Researcher: The target is an HTH luxR-type domain-containing protein from Synergistes jonesii: MEPIAAHRIMGDSASSGEDGRMYAHIELGPRQIQILALYAGGLTRPEIQKKLRISDKQMDIAEDKISDCFKEYDMRDCARKWKEETMKK

The starting binder is a nanobody, numbered sequentially like the target: QVQLQESGGGLVEAGGSLRLSCLGSGLVDSVYKIGWFRQAPGKEREFVASIRLSSGLTNYADSVKGRFTISRDNAKNTVYLQMSSLKPEDTAVYYCAGYDDNDEKVWGQGTQVTVSS

Predicted starting complex, target first:
């Protein structure tokens, strides 16, 4: 699964505005991007965990990173913001 | 079918402390995360704090960081919200919510917290 390359590239080399700083400041790895895409596609937490073969603890850690990135406490809200940001580009 | 019941609300002076409890019953294993929310008159319900029941990882709204602590006692199916340094703006009905497998929230009935100046 290819992550959104802009997150990694901008995190290392870019000084950018608020939108770029969100991507650059809080790095989302391939796992977090997979989780967001699956939530945006309507999958439930256990379905995502089964598809990605990850434990409750791995899921919790990934979701907390996602929450920090979007400052949202519901994963559906995080996925909505992520989808909106990716559609801007 | 999980059922959640809040308790511990009341009237407290500014600067005081109060501990809320969220007791789970029924299908308690169907939830993975418990959150506290609050709603003041005329305002939208807002997130306060959450705890993931398996890992114990917590999250807090910025407005309550350093003042509120969420904790759990899985043996008693109870989640607590310890509130300290209370301010009049903390006055609200406090709700606990359980996040189920569909990431939908199951709500308790709420408990009133009133902070007087």
């Amino acid at each position: 699964m290819e992550p959104i390359a802009a997150h990694r590239i901008m995190g290392d080399s870019a000084s950018s505005g608020e939108d770029g700083r969100m991507y650059a400041h809080i790095e989302l790895g391939p796992r977090q991007i997979q989780i967001l895409a699956l939530y945006a596609g309507g999958l439930t937490r256990p379905e995502i965990q089964k598809k990605l073969r990850i434990s409750d603890k791995q899921m919790d850690i990934a979701e907390d990173k996602i929450s920090d990135c979007f400052k949202e406490y519901d994963m559906r809200d995080c996925a909505r913001k992520w989808k909106e940001e990716t559609m801007k580009k | 079918q999980v059922q959640l019941q809040e308790s511990g609300g009341g009237l407290v002076e500014a600067g005081g402390s109060l501990r809320l409890s969220c007791l789970g019953s029924g299908l308690v294993d169907s939830v993975y995360k418990i959150g506290w929310f609050r709603q003041a008159p005329g305002k939208e319900r807002e997130f306060v704090a959450s705890i993931r029941l398996s890992s114990g990882l917590t999250n807090y709204a910025d407005s309550v960081k350093g003042r509120f602590t969420i904790s759990r006692d899985n043996a008693k199916n109870t989640v607590y919200l310890q509130m300290s340094s209370l301010k009049p703006e903390d006055t609200a009905v406090y709700y606990c919510a359980g996040y189920d497998d569909n990431d939908e929230k199951v709500w308790g009935q709420g408990t009133q917290v009133t902070v007087s100046s």

Where do they meet?

Modeller: On a largely helical face, where the target presents acidic D60, E63 and D64, basic R45 and R76, and a loop bearing Y73 and D74. Every structure here, and every gain, loss or tie, is computed rather than measured.

Researcher: The first candidate has S54H and S55D in the binder's CDR2. S54 grazes target D56, and S55 hydrogen-bonds to target D60. Harmful or helpful?

Modeller: Very harmful, by prediction, and no reliable pose emerges. An aspartate beside D60 may be repelled, though the histidine could also contribute.

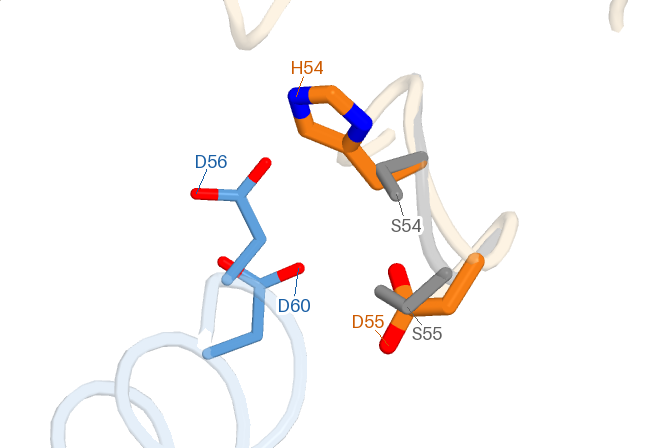
S54H and S55D overlaid on the earlier pose near D56 and D60, with old side chains gray, new ones orange and target residues blue. In every panel, a dashed line is a polar contact in that particular model; some don't hold up in repeat predictions, and the text doesn't count them.

Researcher: Characterise Y99I with D103G, in CDR3. Y99 rests on target D74, while D103 brushes target M75 and R76.

Modeller: Predicted binding improves, so this becomes the template, the design that further edits build on. The pose shifts: I99 lies against target Y73, and G103's backbone hydrogen-bonds to R76. Binder K33, G35 and F37 gain contacts with Y73, while N59 leaves it and K105 loses its salt bridge to D74. Smaller side chains may let Y73 nestle closer, but neither edit can be credited alone.

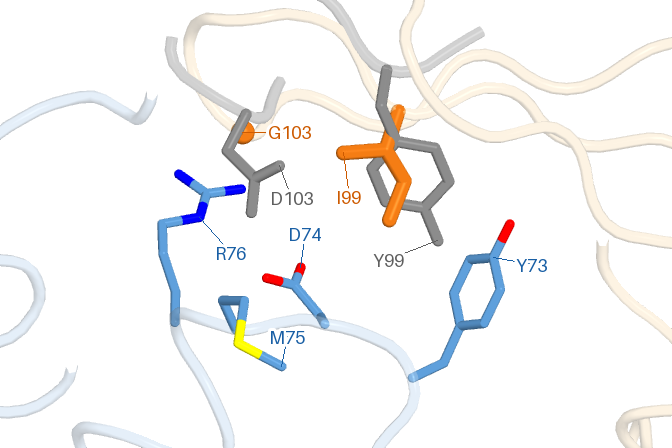
Y99I and D103G beside target Y73, D74, M75 and R76.

Researcher: Take K33R with G103S. K33, in CDR1, lies against target Y73 and hydrogen-bonds to its backbone; G103 has that bond to R76. My colleague expects poorer binding than the template's. Do you agree?

Modeller: Yes, predicted binding is far poorer, with no dependable pose. Either edit could be responsible.

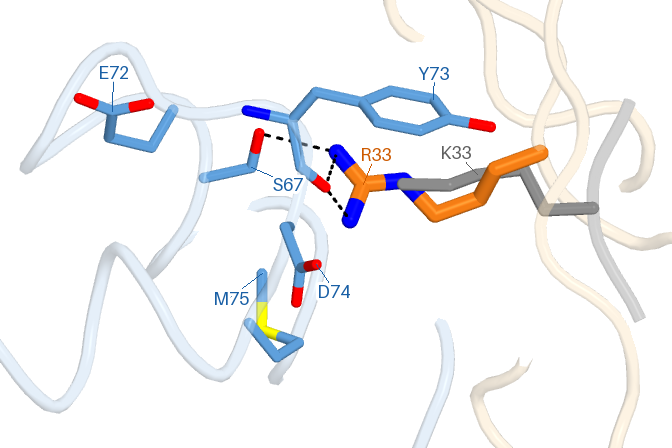
K33R near target S67, Y73 and D74.

Researcher: If K33R goes in with I34V, whose isoleucine only skims target Y73, is the complex more or less stable?

Modeller: Much less stable in the prediction, again without a credible pose. Suspicion falls on the shared arginine.

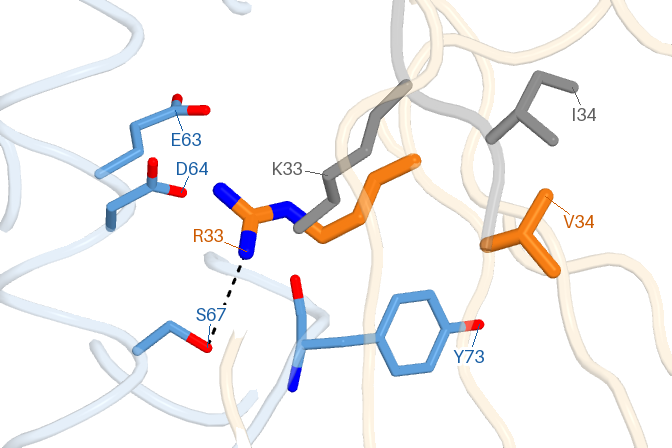
K33R and I34V near target E63, D64, S67 and Y73.

Researcher: Does K33R alone, replacing that lysine against Y73, improve binding?

Modeller: No, predicted binding is far worse and the pose is uncertain, so this edit suffices to do the damage. Arginine keeps the charge, but its broad guanidinium may not fit where lysine does.

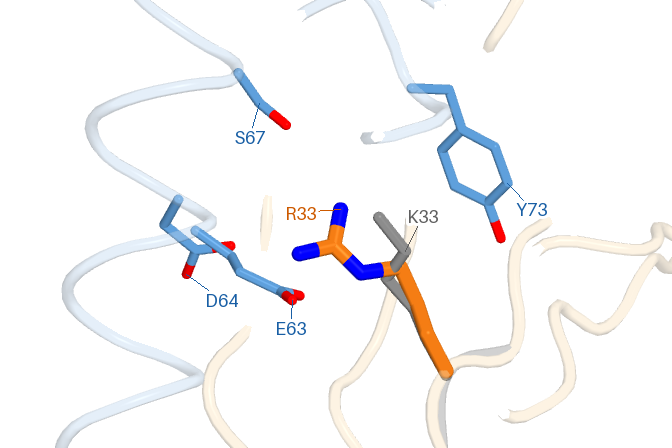
K33R overlaid on the earlier pose near target E63, D64, S67 and Y73.

Researcher: Y32, in CDR1, leans on target R45. Does Y32L reduce affinity?

Modeller: Yes, predicted affinity drops sharply. Leucine still touches R45, but the pose moves. Binder G35 loses its bond to Y73, S54 trades target D56 for D60, and binder K65 nears the like-charged target K71. A flat ring may suit R45 better than a branched chain.

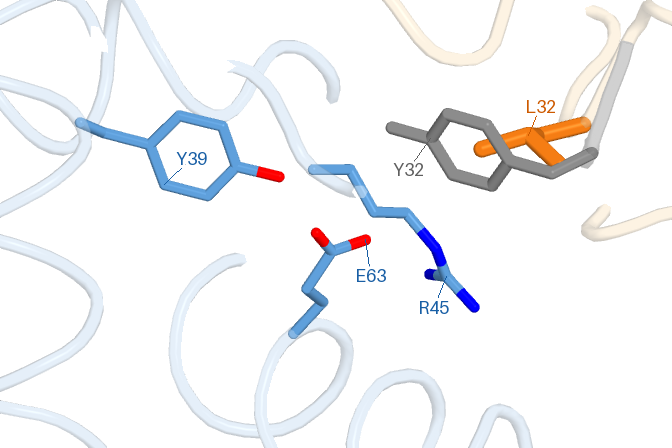
Y32L with target Y39, R45 and E63.

Researcher: Next, K33R at the Y73 contact joins N102Y in CDR3, where the asparagine lightly touches target T44 and R76. Does that help or harm?

Modeller: It is predicted to do great harm, leaving no trustworthy pose. K33R could account for that, so we learn little about the tyrosine.

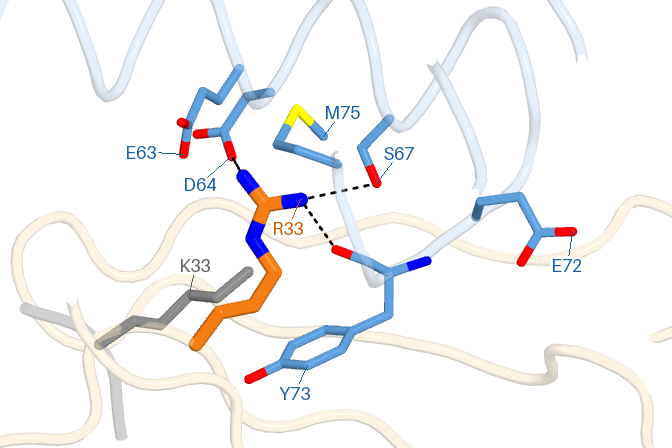
K33R near target E63, S67 and Y73.

Researcher: How would you describe D101S with G103S? D101, in CDR3, sits against target P46 and shares a backbone hydrogen bond with R45; G103's backbone bonds to R76.

Modeller: Modelled binding is impaired. S101 keeps both contacts, S103 rests on R76 without the hydrogen bond, and binder S54 loses its bond to D56. Removing a negative charge near the target's arginines may cost something, but the two edits aren't separated.

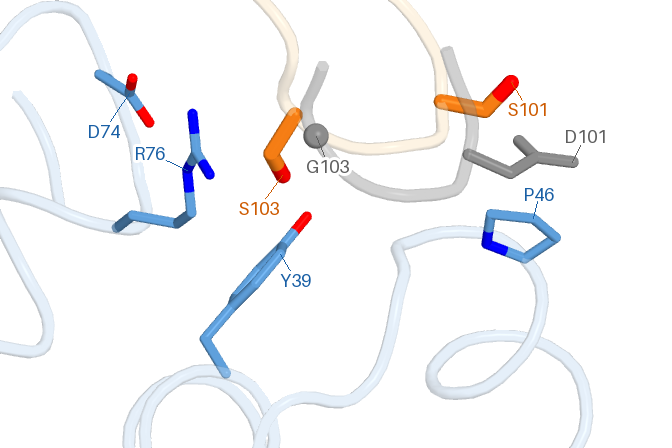
D101S and G103S with target Y39, P46, D74 and R76.

Researcher: My colleague thinks K33R with D101S, altering the residues against target Y73 and P46, binds more poorly than the template. Is that so?

Modeller: The prediction sides with your colleague, by a wide margin, and offers no convincing pose. That resembles K33R alone, so the serine's part is unclear.

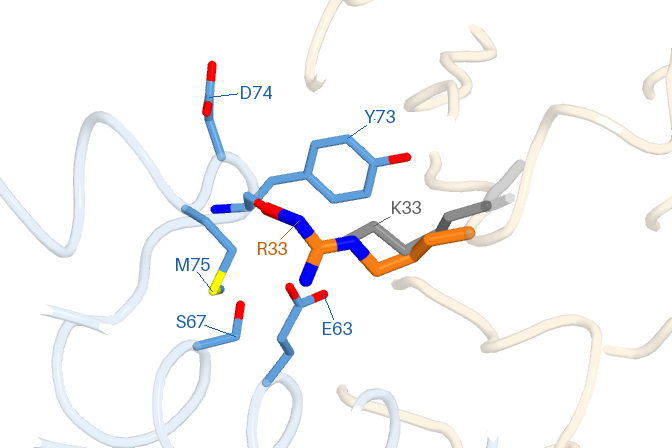
K33R near target S67, Y73 and D74.

Researcher: Suppose G103S, at the R76 contact, comes with K105Q. K105, in CDR3, now only grazes target Y73 and D74. Does stability rise or fall?

Modeller: Computed stability rises, and this becomes the template. In a shifted pose, Q105 hydrogen-bonds to D74 and S103 rests on R76, although binder E104 loses its salt bridge to R76. Glutamine may reach D74 at a better angle than lysine. The credit belongs to the pair, but serine at 103 is evidently acceptable in this company.

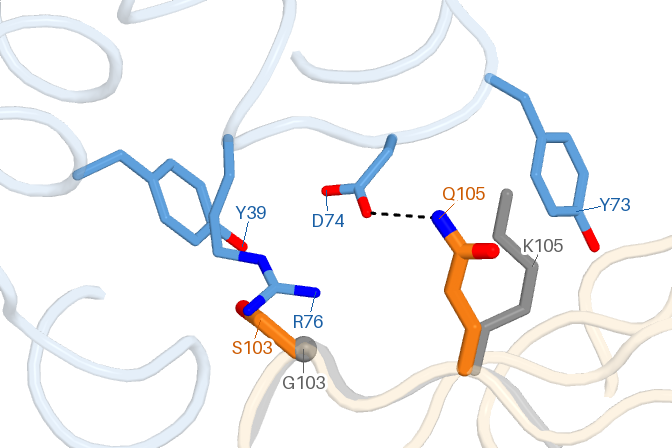
G103S and K105Q with target Y39, Y73, D74 and R76.

Researcher: On this template, K33 still touches Y73 and bonds to its backbone. Does K33R improve binding here?

Modeller: No, it is predicted to be much worse. The pose shifts, yet arginine keeps both contacts, so they don't explain the loss.

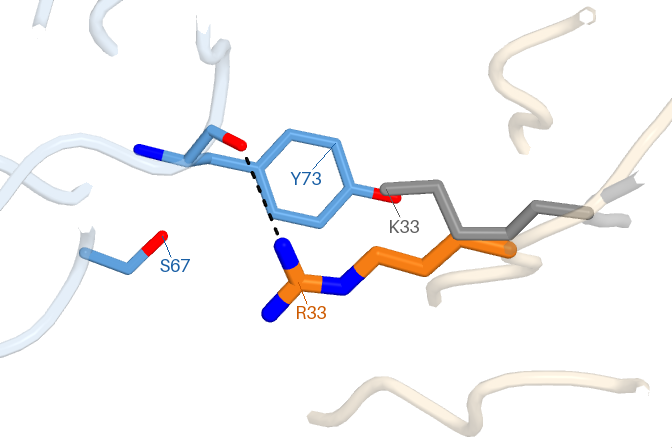
K33R beside target S67 and Y73.

Researcher: Does Y32N, replacing the ring against target R45, lower affinity?

Modeller: Yes, expected affinity falls steeply, and no pose is reliable. Asparagine probably offers R45 too little surface.

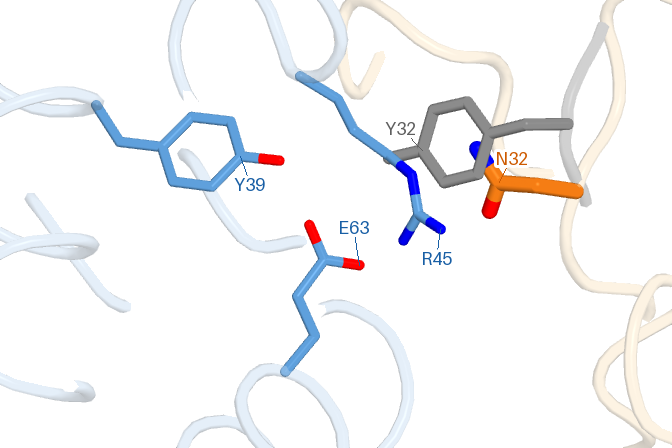
Y32N with target Y39, R45 and E63.

Researcher: Is N102Y helpful or harmful by itself? The asparagine now just brushes target T44.

Modeller: Neither; the prediction is roughly neutral, and the template stays. Tyrosine makes fuller contact with T44 to no clear benefit, suggesting a peripheral position.

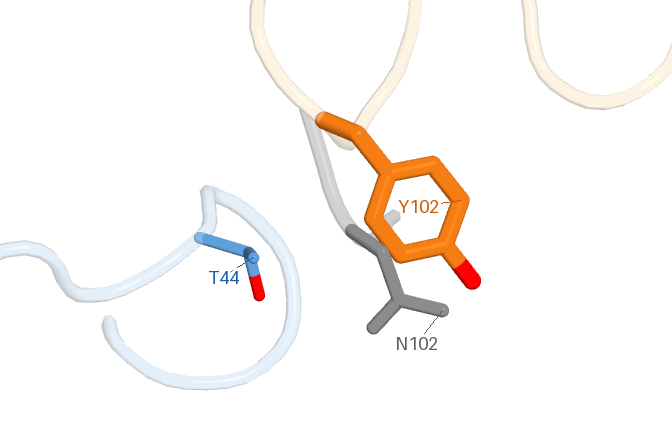
N102Y beside target T44.

Researcher: Characterise K33R with N102Y on this template, changing the residues at target Y73 and T44.

Modeller: Predicted binding is impaired, though less severely than with K33R alone. Y102 lies on T44, and R33 touches Y73 but lacks the bond to its backbone. Since N102Y alone is neutral, arginine is the likely cause; the contacts don't show why the loss is smaller.

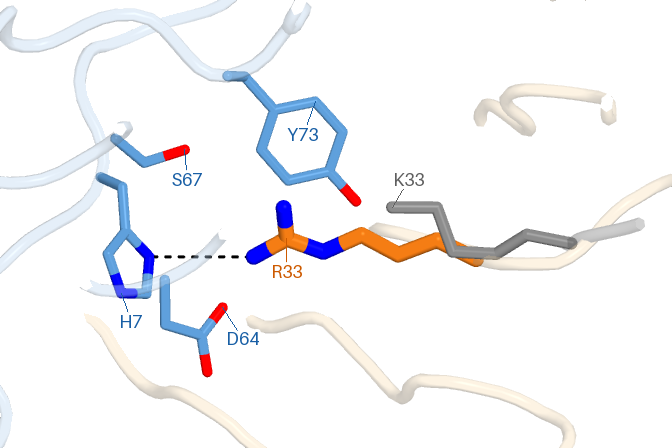
K33R with target H7, D64, S67 and Y73.

Researcher: Consider K33R, at Y73, with S55G. S55 touches target K57 and hydrogen-bonds to D60. My colleague expects weaker binding. Your opinion?

Modeller: Far weaker, according to the prediction, with no settled pose. Glycine removes a hydroxyl that can bond to D60, but K33R obscures whether that matters.

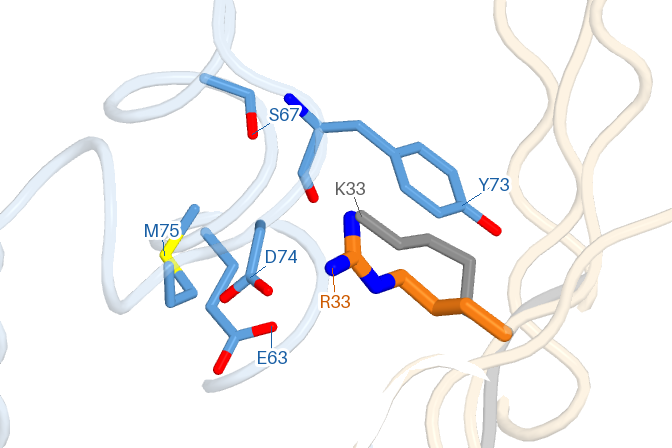
K33R overlaid on the earlier pose near target S67, Y73 and D74.

Researcher: With Y32H in place of the tyrosine against target R45, is the complex more or less stable?

Modeller: More stable, as modelled, so the edit is kept. Histidine stays on R45 while the pose adjusts. Binder S54 takes over from S55 in bonding to D60, and F47 leaves Y73. K33 now bonds to Y73 through its own backbone, losing its earlier bond to the target's backbone. Given the results for leucine and asparagine, I infer that R45 favors an aromatic ring, with the smaller one perhaps fitting more easily.

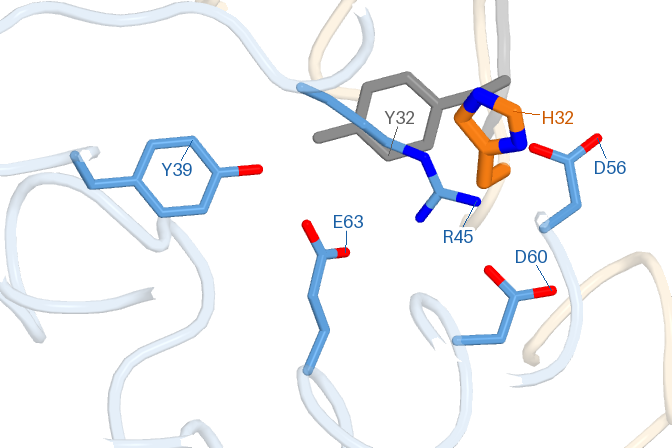
Y32H with target Y39, R45, D60 and E63.

Researcher: Which design is best overall?

Modeller: That one, which differs from the start by Y32H, Y99I, D103S and K105Q. Its predicted binding is far better than the start's, with moderate confidence in the interface: QVQLQESGGGLVEAGGSLRLSCLGSGLVDSVHKIGWFRQAPGKEREFVASIRLSSGLTNYADSVKGRFTISRDNAKNTVYLQMSSLKPEDTAVYYCAGIDDNSEQVWGQGTQVTVSS

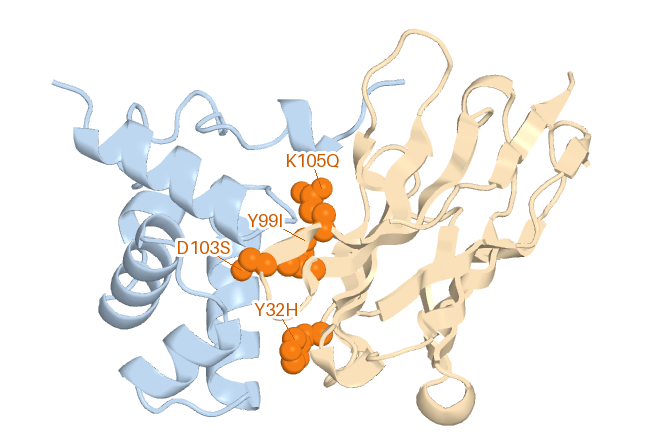
The final complex, with the target pale blue, the binder pale orange and side chains that differ from the start as orange spheres.

Researcher: What does this target want from a binder?

Modeller: The predictions favor enclosing target Y73 with the binder's K33, F37 and I99, supported by backbone hydrogen bonds from positions 33, 35 and 97. They favor an aromatic ring at 32 against R45, with histidine the best tried. The acidic D60, E63 and D64 pair with binder R52, which is never varied, and a serine at 54 or 55 bonds to D60.

In CDR3, the favored design keeps D101 by target P46, a small residue at 103 by R76, and glutamine at 105 for D74, though those positions are only edited in pairs. Position 102 accepts asparagine or tyrosine. The predictions argue against arginine at 33, leucine or asparagine at 32, and the combination of H54 and D55 beside the target's acidic patch.